# Designing an antibody Fv against a DUF3303 domain-containing protein

Target, a DUF3303 domain-containing protein from the Terrabacteria group (possibly a single domain of it): MLFHITHRHDESTCPLHDEELGNATFGTVLATLEANVDNVIGAWTDPAGHRVFFVVEASDATQILMGLWPIIPAGTADIVPVLDTAKMLAAREEKLKS

Starting Fv, numbered sequentially along each chain: VH: QVQLQESGPGLVAPSQSLSITCTVSGFSLSSKFLNWVRQPPGKGLEWLGMITTSGSTTYNSALKSRLSISKDNSKSQVFLKMNSLHTDDTARYYCARITKGSADYWGQGTTLTVSS VL: DIVLTQSPASLSASVGETVTITCRASGNADFFLAWYQQKQGKSPQLLVYYADRLADGVPSRFSGSGSGTQYSLKINSLQPDDFGSYYCQHQWGLTGTFGGGTKLEIK

All structures and outcomes here come from computation, not from an assay.

## Step 1

Our model suggests that heavy-chain K100S with light-chain D30F hinders recognition of the target. In the starting design, heavy-chain K100 makes a backbone hydrogen bond with target A35 and rests against Q63, while light-chain D30 hydrogen-bonds to target W69. Phenylalanine cannot form the latter bond, but the variant has no reliable placement, so the cause is uncertain.

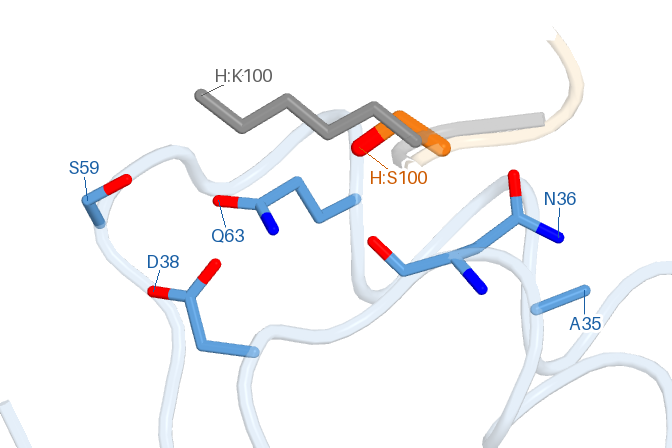
Heavy-chain K100S overlaid on the earlier pose near target A35, N36 and Q63, with the old side chain gray, the new one orange and target residues blue. Each close-up shows one of several predicted models, with close polar atoms joined by dashes; the text follows the consensus of the predictions, so the two can differ.

## Step 2

What heavy-chain G101R and light-chain G93R do to predicted binding is weaken it. Heavy-chain G101 bonds through its backbone to target A35 and N36, and light-chain G93 grazes target T32. The variant cannot be positioned with confidence, perhaps because arginine is too large so close to this helix. The starting Fv remains the working design.

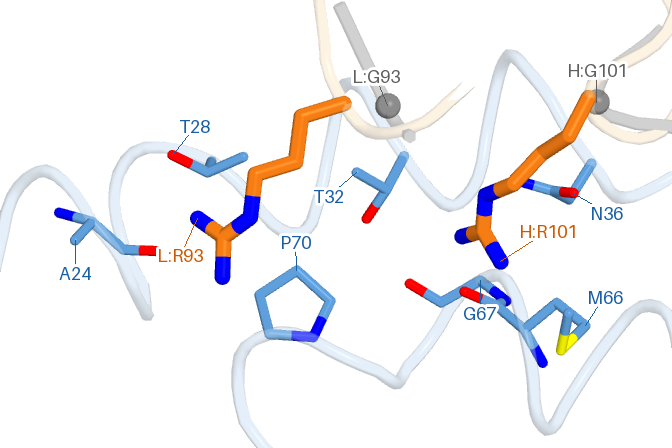
Heavy-chain G101R and light-chain G93R overlaid on the earlier pose near target T32, N36 and M66.

## Step 3

Predicted binding verdict for heavy-chain S31Q and I98V: improved. The longer glutamine reaches target N39, where serine had no lasting contact, and valine settles against target A35, which isoleucine only brushed. Heavy-chain K32 and K100 also gain hydrogen bonds to the backbones of target D38 and N36, respectively, suggesting a closer overall fit. Both mutations enter the working design.

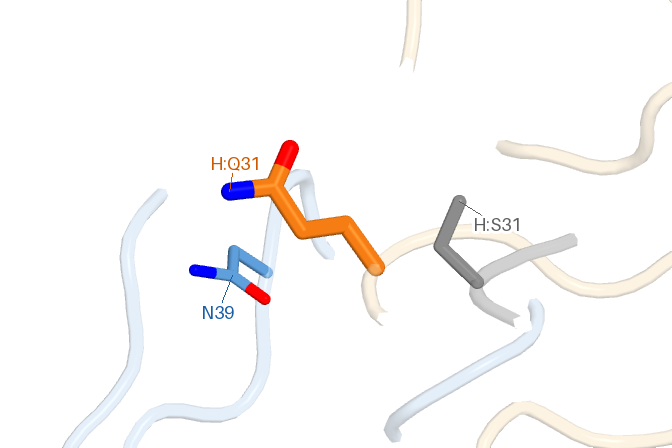
Heavy-chain S31Q beside target N39.

## Step 4

The Fv carrying heavy-chain T53N and light-chain R53Y is predicted to underperform the working design. The asparagine preserves the hydrogen bond to target E34, and the tyrosine preserves the one to target T62. However, a neutral tyrosine cannot replace arginine's salt bridge with target D60, which is the likelier cost. Neither mutation is kept.

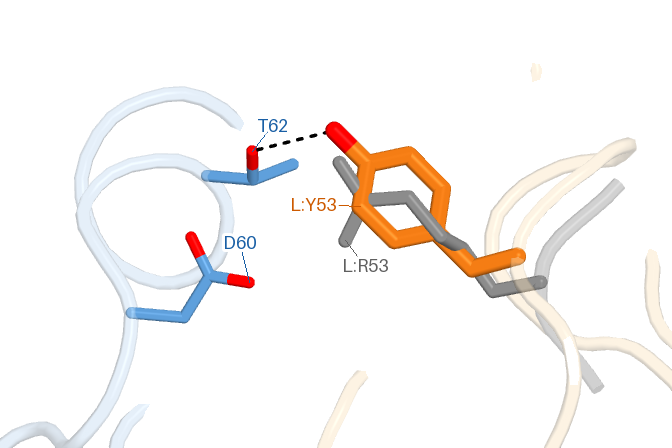
Light-chain R53Y beside target D60 and T62.

## Step 5

With heavy-chain F33M and light-chain Y50Q in place, modelled engagement of the target is far worse than for the working design. Heavy-chain F33 lies against target A31, E34 and A35. Light-chain Y50 hydrogen-bonds to target N36 and covers T62, Q63 and M66, a patch that glutamine probably cannot span without a ring. No trustworthy complex emerges to test that idea, and both mutations are dropped.

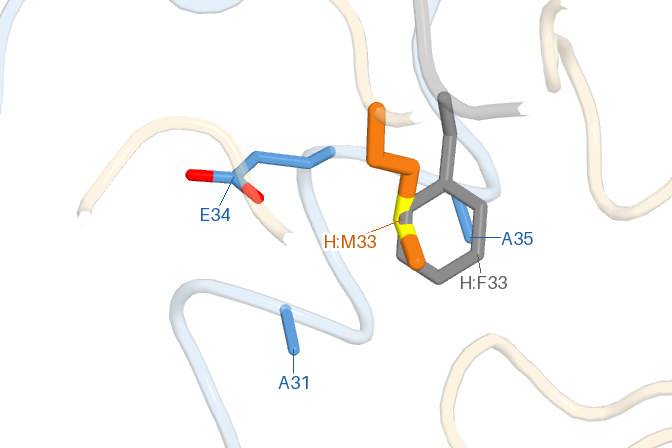
Heavy-chain F33M beside target A31, E34 and A35.

## Step 6

When introduced together, heavy-chain T99L and light-chain W92Y improve predicted binding. The leucine, like the threonine before it, only skims target A35 through D38. The tyrosine makes firm contact with target W69, which tryptophan merely grazed, so the smaller ring may fit better. Heavy-chain Q31 gains a hydrogen bond to target N39, while heavy-chain K100 loses its bond to target N36. Both mutations are carried forward.

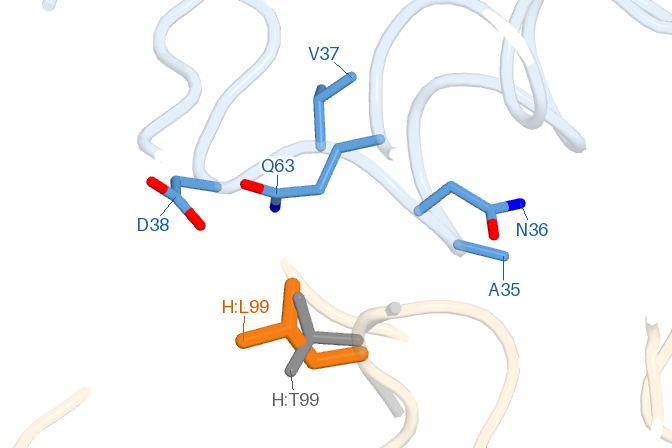
Heavy-chain T99L beside target A35, N36, V37 and D38.

## Step 7

Our model suggests that combining heavy-chain K100T with light-chain F32D and Y50L severely hinders recognition. Both light-chain rings normally touch target M66, and light-chain F32 also meets target W69. Aspartate would put a charge against that nonpolar surface, and leucine cannot supply tyrosine's hydrogen bond to target N36. The variant's placement is too uncertain to apportion blame, and the working design stands.

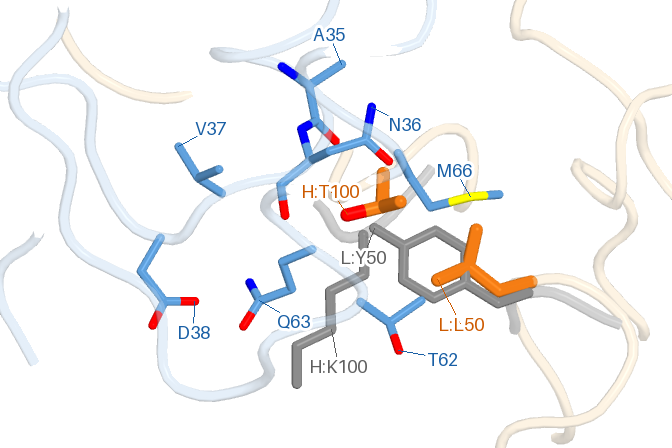
Heavy-chain K100T and light-chain Y50L overlaid on the earlier pose near target A35, N36, Q63 and M66.

## Step 8

What heavy-chain T53P and light-chain F32W do to predicted binding is leave it about as is. Proline still touches target E34 but gives up the hydrogen bond. Tryptophan extends the contact with target M66 and W69 to T32 and N36. Elsewhere, light-chain L94 meets target A31, while heavy-chain Q31 loses its bond to target N39 and light-chain Y50 leaves target Q63. Gains and losses may cancel, and neither mutation is adopted.

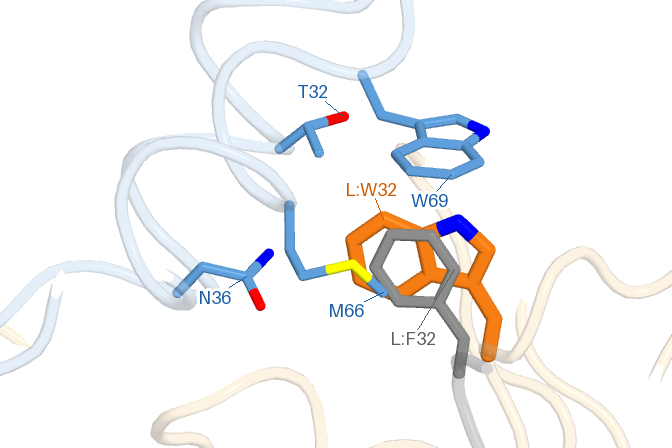
Light-chain F32W among target T32, N36, M66 and W69.

## Step 9

Predicted binding verdict for heavy-chain S30T, T53A and K100N: improved. Heavy-chain position 30 still has no lasting target contact. The alanine bonds to target E34 through its backbone, and neighboring heavy-chain S54 now does so through both backbone and side chain. The asparagine keeps the backbone bond with target A35 and adds a hydrogen bond to Q63, which lysine only leaned against.

Light-chain Y92 also reaches target P70. The new contacts plausibly outweigh those lost with target A31, N39 and Q63 elsewhere, and all three mutations join the working design.

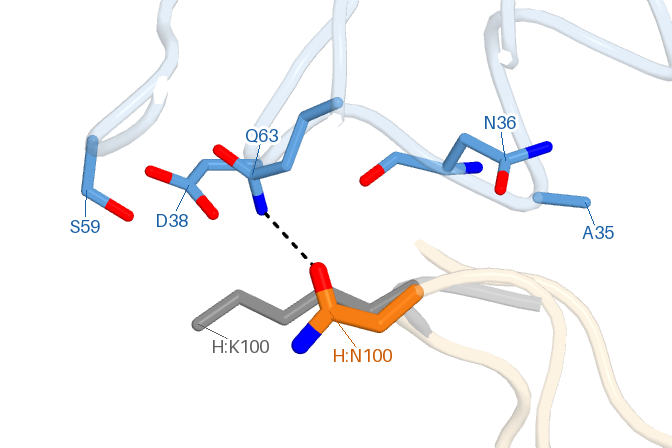
Heavy-chain K100N near target A35, N36 and Q63.

## Step 10

The Fv carrying light-chain D30G and Y50I is predicted to fall far short of the working design. Glycine has no side chain to bond with target W69, and isoleucine offers neither a hydroxyl for target N36 nor a flat ring for T62 and M66. Either loss could explain why no dependable arrangement is found. The pair is discarded.

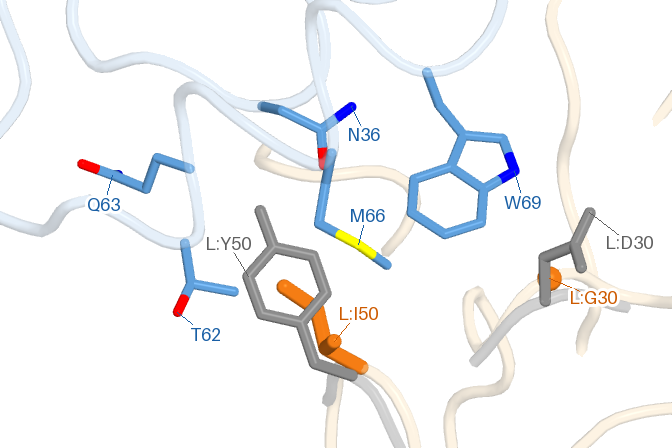
Light-chain Y50I and D30G overlaid on the earlier pose near target N36, T62, M66 and W69.

## Step 11

With heavy-chain Q31R and A53S in place, the target is predicted to be engaged about as well as by the working design. Arginine stays against target N39 and adds a salt bridge to E57. Meanwhile, heavy-chain positions 53 and 54 both lose their backbone bonds to target E34, possibly offsetting the new charge pair. The working design is unchanged.

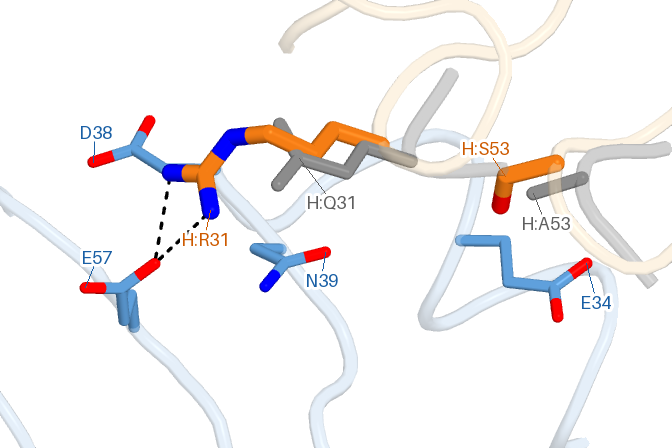
Heavy-chain Q31R and A53S near target E34, N39 and E57.

## Step 12

When introduced together, heavy-chain V98F and light-chain G93I greatly impair predicted binding. Phenylalanine touches target A35 as valine did. Isoleucine contacts target T28 but loses the backbone hydrogen bond that glycine now makes to T32. Heavy-chain F33 regains target A31, but heavy-chain S54 loses a bond to target E34, and light-chain Y92 and L94 leave target P70 and A31, respectively. The added bulk may disturb the fit, and neither mutation is retained.

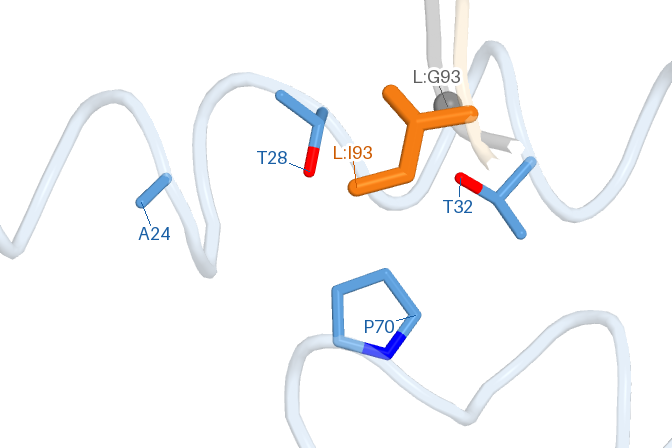
Light-chain G93I near target T28, T32 and P70.

## Step 13

Our model suggests that light-chain D30V with G93N hinders recognition. Valine still touches target W69 but cannot accept a hydrogen bond from its indole. Asparagine only brushes target T28, and the backbone bond to T32 disappears. Either missing bond could account for the decline, and the working design stays.

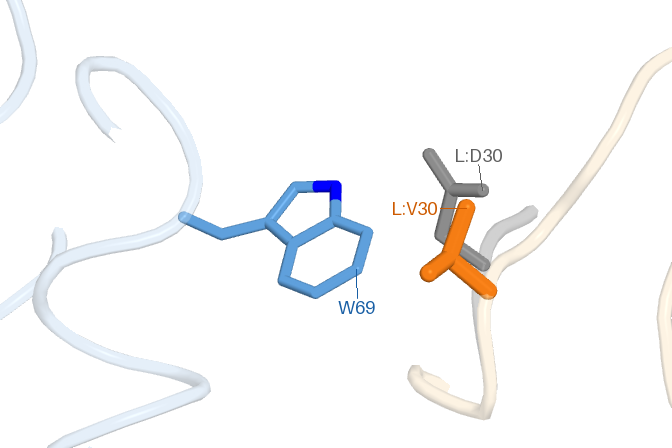
Light-chain D30V beside target W69.

## Step 14

What light-chain Y50N and Y92I do to predicted binding is weaken it sharply. They remove one ring from target N36, T62 and M66, and another from target W69 and P70. The smaller replacements probably cover these surfaces poorly, although the modelled complex is too uncertain to show it. Both tyrosines stay.

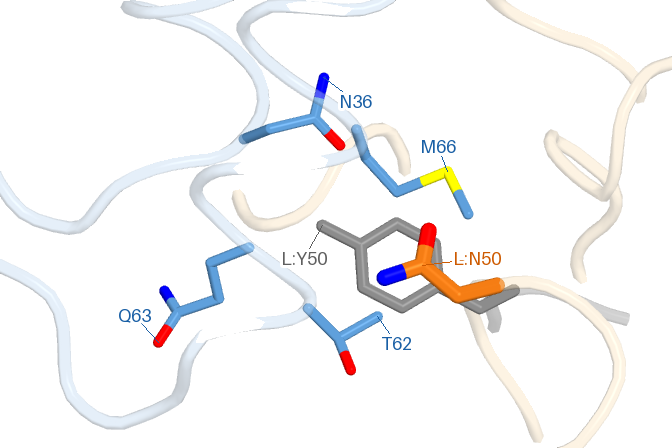
Light-chain Y50N near target N36, T62, Q63 and M66.

## Step 15

Predicted binding verdict for heavy-chain F33V and G101S: improved. Valine maintains contact with target E34 and A35, so a ring appears unnecessary there. Serine keeps glycine's backbone bonds to target A35 and N36 and adds a side-chain bond to N36. That addition may explain the gain, though neither mutation is tested alone. Both are kept.

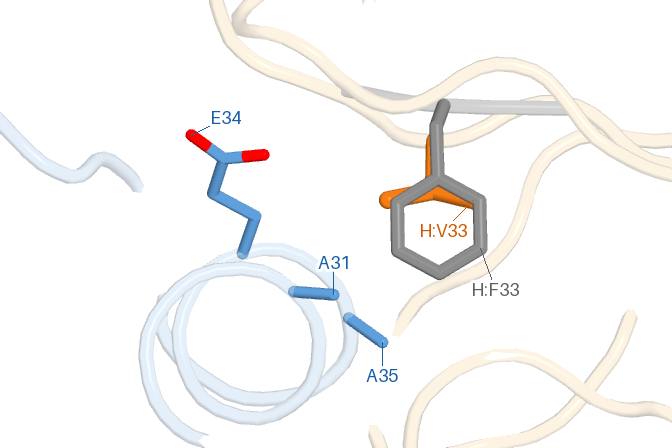
Heavy-chain F33V beside target A31, E34 and A35.

## The resulting design

The best design comes from step 15, with a confidently modelled interface and far better predicted binding than the start. It carries heavy-chain S30T, S31Q, F33V, T53A, I98V, T99L, K100N and G101S, plus light-chain W92Y.

Final sequence: VH: QVQLQESGPGLVAPSQSLSITCTVSGFSLTQKVLNWVRQPPGKGLEWLGMITASGSTTYNSALKSRLSISKDNSKSQVFLKMNSLHTDDTARYYCARVLNSSADYWGQGTTLTVSS VL: DIVLTQSPASLSASVGETVTITCRASGNADFFLAWYQQKQGKSPQLLVYYADRLADGVPSRFSGSGSGTQYSLKINSLQPDDFGSYYCQHQYGLTGTFGGGTKLEIK

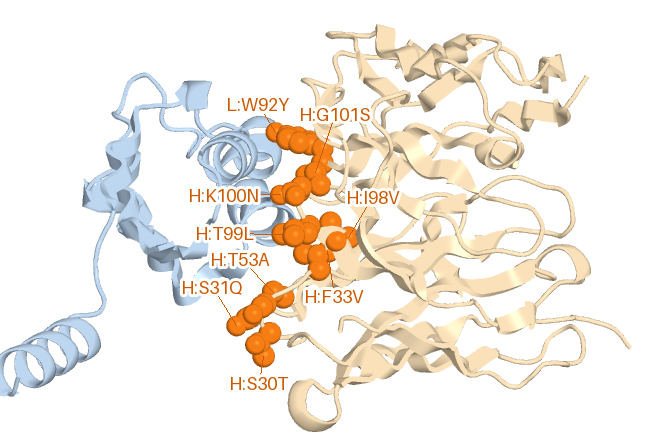
The whole final complex, with the target pale blue, the binder pale orange and side chains that differ from the start as orange spheres.

## What the predictions favor

Because mutations are always tested in groups, these preferences are inferences. Around target E34, A35 and N36, the predictions favor compact heavy-chain residues: T52, A53 and S54 to hydrogen-bond with the glutamate, V33 and V98 against the alanine, and N100 and S101 to bond with the target backbone. The latter two also offer polar side chains to target Q63 and N36. Heavy-chain Q31 and K32 extend the interface to target N39 and D38.

On the light chain, the predictions favor aromatic rings at 32, 50 and 92 over target T62, M66, W69 and P70. Tyrosine at 50 also bonds to target N36, and every variant replacing it fares far worse. Light-chain D30 supplies a hydrogen-bond acceptor for target W69, R53 a positive charge for target D60, and G93 a close backbone approach to target T32.

The changes to avoid are removing those rings, giving up the light-chain D30 hydrogen bond or R53 salt bridge, and adding bulk at light-chain 93. Large side chains at heavy-chain 98 and 101 also warrant caution.